Minibinder variants against a bacterial DUF3168 protein

The target is a DUF3168 domain-containing protein from bacteria.

Target sequence: MSYLNSKQACITHLINNLPSGLTTADIAFENRKFDPSGKDLWLAAYFIPASTEMMGKSATDKDEQRGIFQISVFVSLNSEEFDNAQLTAIDELISAFKYNTQMVYNTQTVTTLESTVNTGSESEAWYQRDVSINYLTFSSR

Starting binder sequence: SSERMERLERELRRLRRGFQKAMRPFIALSLYAHAKGSSPRIERRLRRMHRNLQRRAEAFERVIDRMQ

A model of the two together, with the target as the first chain:
């Protein structure tokens, strides 16, 4: 089991399925410099793995690992047109991470479970909505 | 039972709200560090927040498992 490969599976899937009009330059990744100045719409991605736990008496004899991959979507506060753009981007992300999507990196398969779109929040410059994607992966041992 | 499933669904909503409430300051600090520069103190705080988020994700997933 590799947390690195699982994270890369999620990140690679996001990069290969970006909302229309975005590039990797529009994504704030963990541990990477990012400046949102001048952008109308941009993303931040976070990988939050849960600990591995025994699933009781599962018949599969495998190590199940779960977690949350969160994609936060930010738009400028100064235009109602950007609210439509935000919701459009969220719809595209939900489609790309729909239930039971297989995300693969370096032989690691991470499978999406349900996604949740959370209530929006406002900061000084940005309106934020979040897509929380539950995921599942297995150890191949 | 329907009553057990309703209790689990309420717990799941509570945990989801708690997770998102914890995510907001983590995202804010993470973005501040991206824009203004980081320090050992900021990185330590980000790591603490990340660990707290992991614990919250564990609790959330345990409830999901009980709903299956």
């Amino acid at each position: 089991m590799s947390y690195l490969n699982s994270k890369q599976a999620c990140i690679t899937h996001l990069i290969n399925n970006l909302p229309s009009g975005l590039t990797t330059a529009d994504i704030a990744f963990e541990n990477r410099k990012f400046d949102p100045s001048g952008k109308d719409l941009w993303l931040a991605a976070y990988f939050i793995p849960a600990s591995t736990e025994m699933m009781g008496k599962s018949a599969t004899d495998k190590d199940e690992q779960r977690g949350i991959f969160q994609i936060s979507v930010f738009v400028s506060l100064n235009s109602e047109e950007f609210d439509n753009a935000q919701l459009t981007a969220i719809d595209e992300l939900i489609s790309a991470f729909k239930y039971n999507t297989q995300m693969v990196y370096n032989t690691q398969t991470v499978t999406t479970l349900e996604s949740t779109v959370n209530t929006g929040s406002e900061s000084e410059a940005w309106y934020q909505r979040d897509v929380s994607i539950n995921y599942l992966t297995f150890s191949s041992r | 039972s329907s009553e057990r499933m309703e209790r689990l669904e309420r717990e799941l909503r509570r945990l989801r709200r708690g997770f998102q409430k914890a995510m907001r300051p983590f995202i804010a600090l993470s973005l501040y560090a991206h824009a203004k520069g980081s320090s050992p103190r900021i990185e330590r705080r980000l790591r603490r927040m990340h660990r707290n988020l992991q614990r919250r994700a564990e609790a959330f997933e345990r409830v999901i498992d009980r709903m299956q």

All structures here are computed, so each effect on binding is a prediction rather than a measurement.

1. In the starting design, the first baseline, binder Gln20 on helix 1 hydrogen-bonds to target Gln70, Asn118 and Ser132. What does the mutation Q20L do? Result: Predicted affinity decreases sharply. The binder can no longer be placed reliably on the target, probably because leucine cannot make hydrogen bonds with this polar patch.

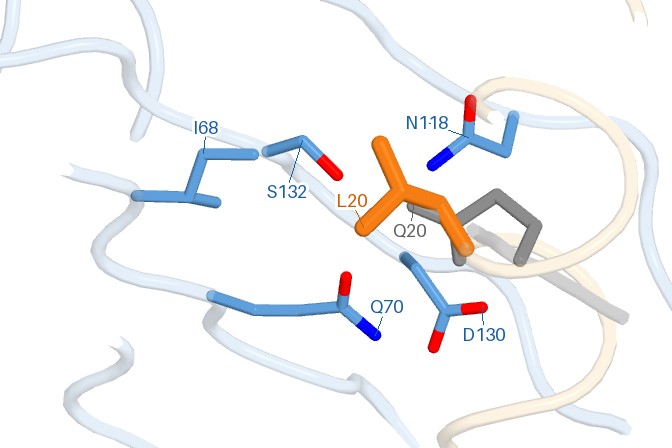
Q20L overlaid on the baseline pose, with the old side chain in gray, the new one in orange and target residues, including Gln70, Asn118 and Ser132, in blue. Here and below, any dashes link polar atoms that lie close in one sampled model; the text follows the consensus of the predictions, so the two can differ.

2. Binder Ser30, on helix 1, only grazes target Tyr46. How does S30D fare? Result: The design comes out far behind in the prediction, with no dependable binding position. One plausible cause is the cost of stripping water from a charged carboxylate beside an aromatic ring.

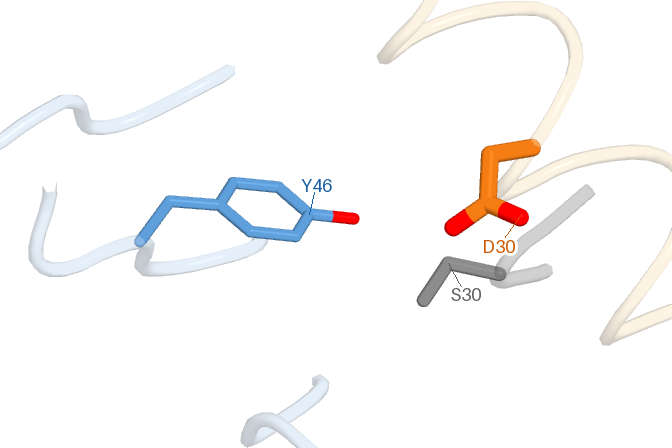
S30D beside target Tyr46.

3. Binder His34, on helix 1, hydrogen-bonds to the backbone of target Phe29 and Arg32 and rests against Arg32 and Phe34 in the same loop. What follows from H34R? Result: The modelled interaction gets much weaker, and the arrangement of the complex becomes uncertain. Long, positively charged arginine may fit poorly against a loop that already carries Arg32 and Lys33.

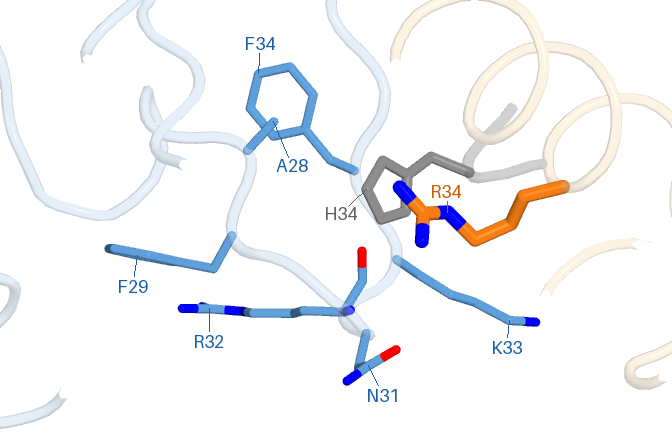
H34R overlaid on the baseline pose, near target Phe29, Arg32, Lys33 and Phe34.

4. What if the same histidine, with its bonds to the backbone of target Phe29 and Arg32, is replaced through H34Q? Result: Predicted affinity increases greatly, and this design becomes the baseline. Binder Gln34 keeps those bonds and still lies against Arg32, while packing with target Phe34 gives way to a hydrogen bond between the two backbones. The flexible, neutral amide probably satisfies the loop while letting the main chains pair.

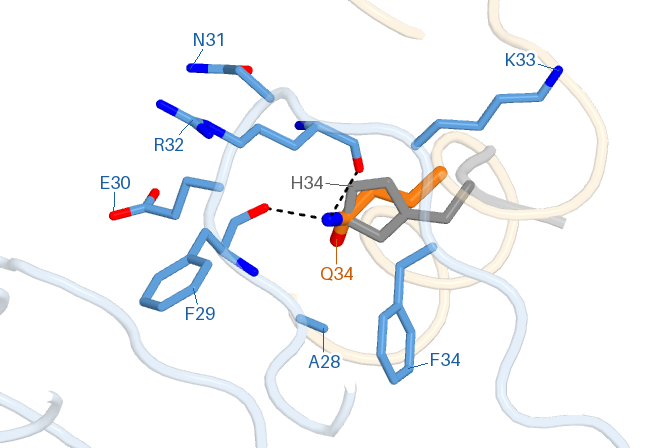
H34Q with the target loop from Ala28 to Phe34.

5. Binder Phe26, on helix 1, leans against Tyr46 on a target strand. What is the effect of F26I? Result: This design falls far behind the baseline in the prediction and yields no trustworthy complex. Isoleucine is also hydrophobic, but its shorter, branched shape probably cannot replace the contact between aromatic rings.

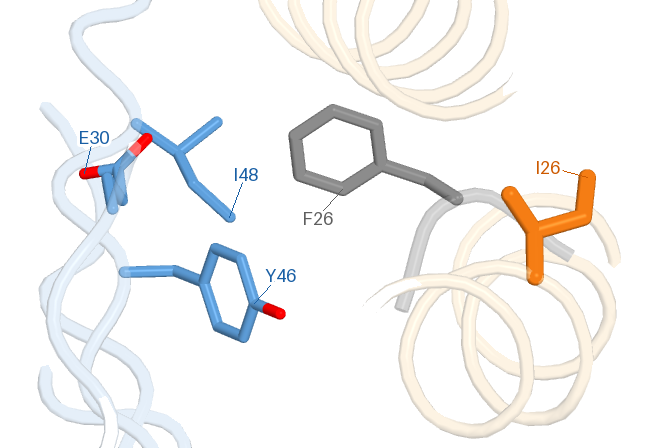
F26I with target Glu30, Tyr46 and Ile48.

6. Binder Gln20 bonds to target Gln70, Asn118 and Ser132 in the current baseline too. How does Q20L fare with Gln34 in place? Result: Again there is a large decrease in predicted affinity, with no reliable placement. The gain at binder position 34 apparently cannot make up for losing these hydrogen bonds.

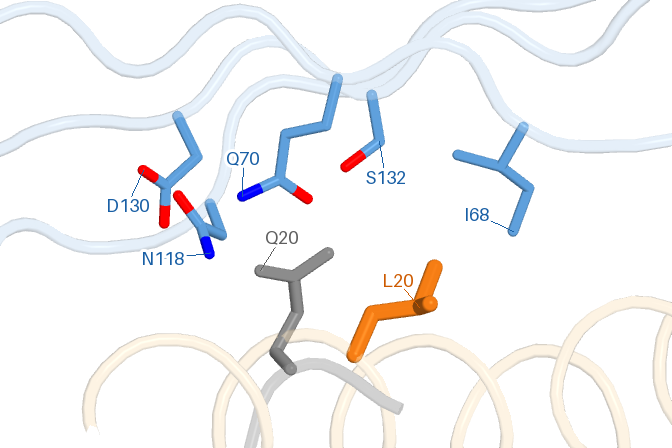
Q20L overlaid on the baseline pose, near target Gln70, Asn118 and Ser132.

7. What happens when F26H puts histidine in place of the binder phenylalanine that rests on target Tyr46? Result: The modelled interaction gets far weaker, and no convincing pose emerges. Histidine is aromatic but smaller and more polar, which suggests that this site needs a ring that is both broad and nonpolar.

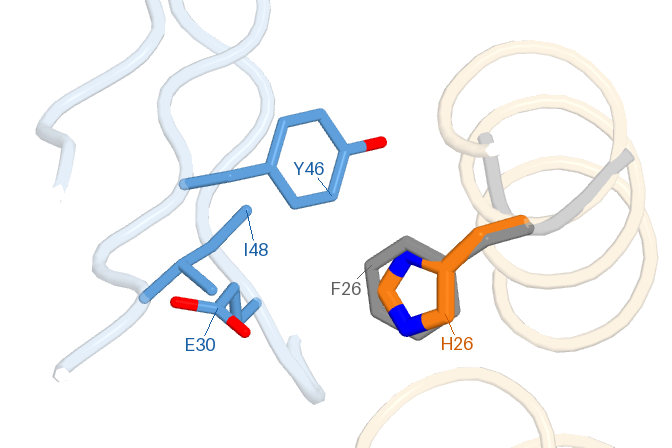
F26H with target Glu30, Tyr46 and Ile48.

8. On helix 2, binder Ala57 sits against Ala50 in a target loop. What does A57S do? Result: Predicted affinity decreases steeply, leaving the binder's position unresolved. The added hydroxyl may be buried in a snug, nonpolar spot without a hydrogen-bond partner.

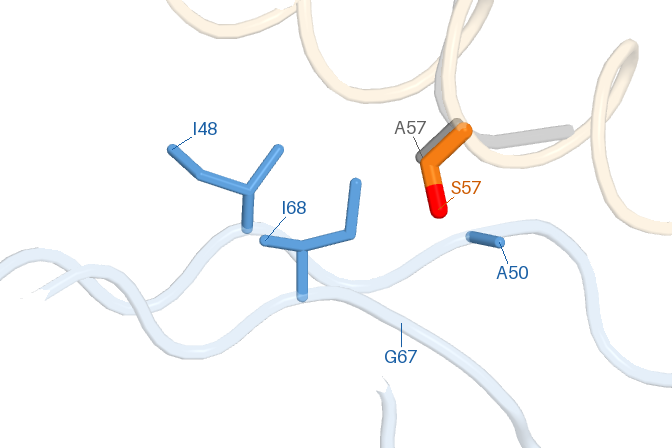
A57S overlaid on the baseline pose, near target Ile48, Ala50, Gly67 and Ile68.

9. Binder Leu53, on helix 2, contacts target Ile48. How does the isomer swap L53I compare? Result: It comes out far behind in the prediction. Ile53 still meets Ile48, and binder Glu58 gains contact with target Ala50. However, binder His50 loses its bond to the target Phe47 backbone and its contact with Ile48, and binder Gln54 stops packing against target Pro49. Branching close to the backbone may disturb how this helix sits.

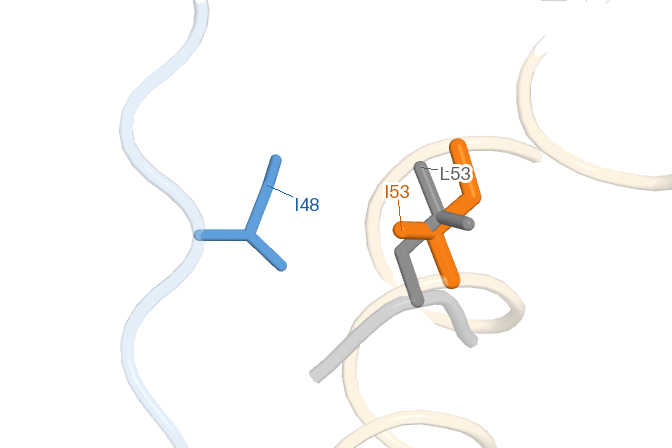
L53I beside target Ile48.

10. Binder Arg16, on helix 1, lies against target Thr116. What comes of R16K? Result: The modelled interaction gets much weaker. Lys16 only brushes Thr116, and the binder shifts on the target. Keeping the positive charge is not enough, though the local contacts do not explain so large a drop.

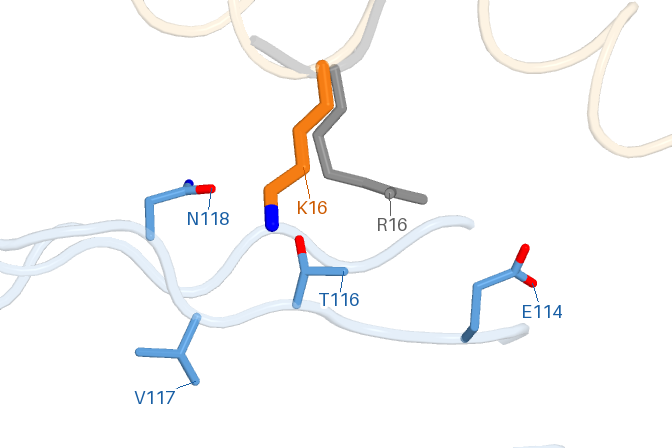
R16K with target Glu114, Thr116, Val117 and Asn118.

11. How does R16Q fare, replacing the same arginine against target Thr116 with a neutral amide? Result: Predicted affinity is about unchanged, and the baseline keeps Arg16. Gln16 skims target Thr116, Asn118 and Ser132, while binder Gln54 gains contact with target Ser51. Neither the charge nor close packing against Thr116 seems essential, so lysine's setback may have more to do with the shifted pose.

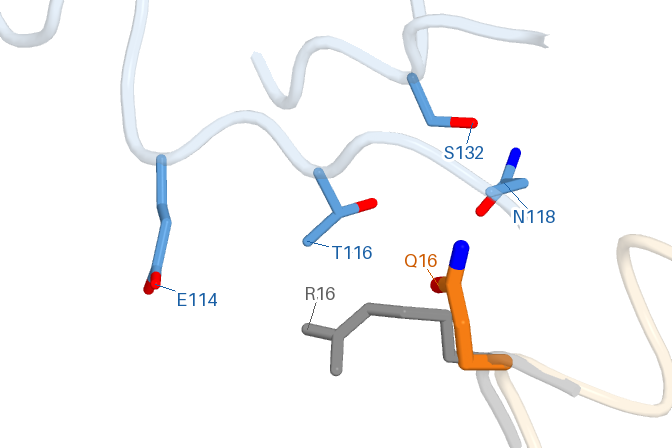
R16Q with target Glu114, Thr116, Asn118 and Ser132.

12. Binder Glu61, on helix 2, rests on target Arg66 and lies near the like charge of target Glu64. What does E61Y bring? Result: The design comes out ahead in the prediction and becomes the baseline. Tyr61 packs against target Arg66, Gly67 and Asn134 and hydrogen-bonds to the backbone of Gly67 and Tyr135. These contacts, perhaps helped by relief of charge repulsion, appear to outweigh the loss of binder Gln54's bond to the target Pro49 backbone.

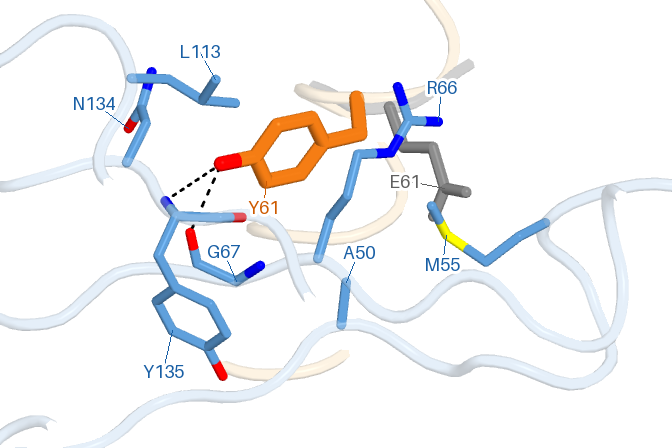
E61Y with target Arg66, Gly67, Asn134 and Tyr135.

13. Binder Gln34 bonds to the backbone of target Phe29, Arg32 and Phe34. What is the effect of Q34W? Result: Predicted affinity decreases. Trp34 lies against target Asn31, Arg32 and Lys33, and binder Ala57 gains contact with target Ile68, but position 34 loses its hydrogen bonds. Packing seems a poor substitute for bonding to this loop's backbone.

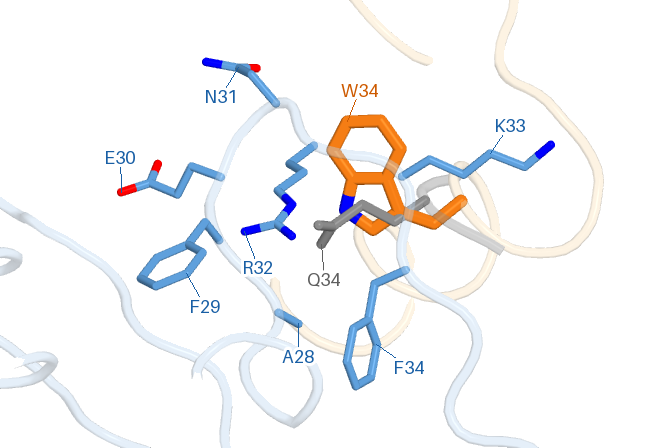
Q34W with the target loop from Ala28 to Phe34.

14. Binder Phe60, on helix 2, makes only glancing contact with target Asn134. What happens with F60Q? Result: The design finishes about level in the prediction and is not carried forward. Gln60 just reaches target Ile68, which binder Ala57 now contacts too. Position 60 probably contributes little to the interface with either side chain.

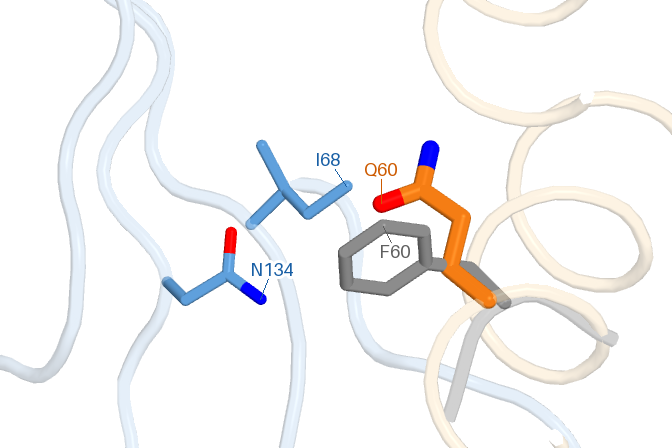
F60Q with target Ile68 and Asn134.

15. What does A57F do at the binder alanine that sits against target Ala50? Result: The modelled interaction gets far weaker. Phe57 touches target Ala50, Arg66, Gly67 and Ile68, but binder Tyr61 loses both its hydrogen bond and its packing with Gly67. Binder Gln54 also trades packing against target Pro49 for a bond to its backbone. The large ring probably crowds Tyr61, and together with A57S this suggests that position 57 should be small and nonpolar.

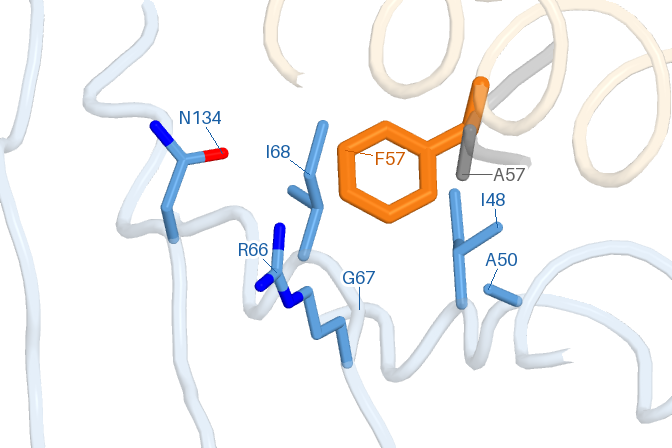
A57F with target Ala50, Arg66, Gly67 and Ile68.

16. Binder Ile64, on helix 2, has no consistent contact with the target. How does I64Q compare? Result: Predicted affinity holds roughly steady, so Ile64 stays. Gln64 forms a hydrogen bond to target Glu114, but at the edge of the interface such a bond may do little more than replace bonds to water.

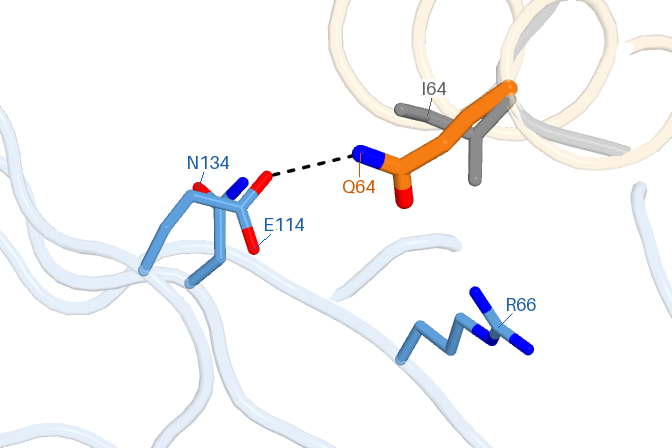
I64Q with target Arg66, Glu114 and Asn134.

17. Binder Met23, on helix 1, nestles against target Tyr46, Ile48 and Gln70. What follows from M23V? Result: The design comes out behind in the prediction. Val23 only grazes Ile48 and Gln70, and binder His50 loses contact with Ile48. Valine is probably too short to fill the space, and a new salt bridge between binder Arg24 and target Asp130 does not make up the difference.

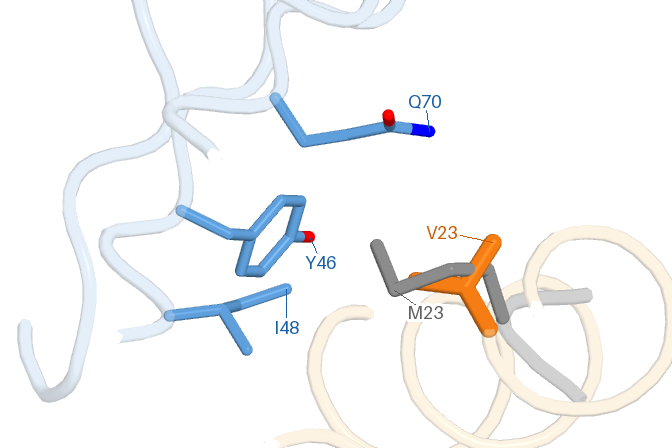
M23V with target Tyr46, Ile48 and Gln70.

The best design overall carries H34Q+E61Y. It comes out far ahead of the start in the prediction, and its interface is modelled with confidence.

Final binder sequence: SSERMERLERELRRLRRGFQKAMRPFIALSLYAQAKGSSPRIERRLRRMHRNLQRRAEAFYRVIDRMQ

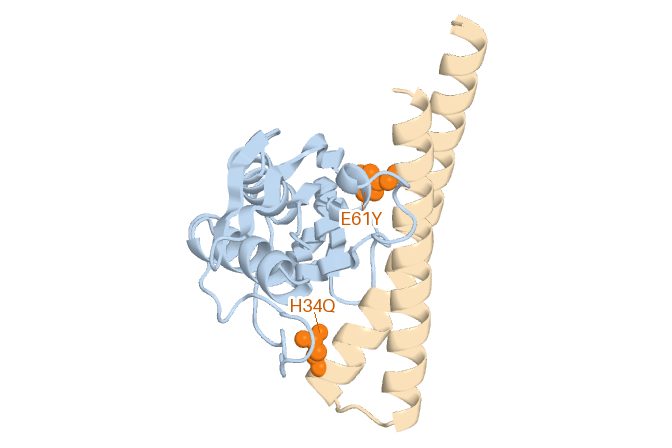
The whole final complex, with the target in pale blue, the binder in pale orange and the H34Q+E61Y side chains as orange spheres.

The predictions favor a binder with a closely fitted hydrophobic center over target Tyr46 and Ile48, supplied by binder Phe19, Met23, Phe26, Ile27 and Leu53. Where alternatives are compared, they prefer a long side chain at 23, a nonpolar aromatic ring at 26, leucine at 53 and a small alanine at 57 against target Ala50. Binder Leu31, which is never varied, extends the packing to target Trp42 and Phe74.

Around that center they favor neutral hydrogen-bonding side chains: binder Gln20 for target Asn118 and Ser132, binder Gln34 for the backbone of the target loop from Phe29 to Phe34, and binder Tyr61 for the backbone of target Gly67 and Tyr135. The final model also has binder His50 bonded to the target Phe47 backbone and binder Asp65 paired with target Arg66, though neither is tested by mutation. Binder positions 16, 60 and 64 each accept glutamine with little predicted change.

In the binder, the predictions argue against beta-branched replacements at 23, 26 and 53, histidine at 26, leucine at 20, aspartate at 30, arginine or tryptophan at 34, lysine at 16, and added bulk or polarity at 57.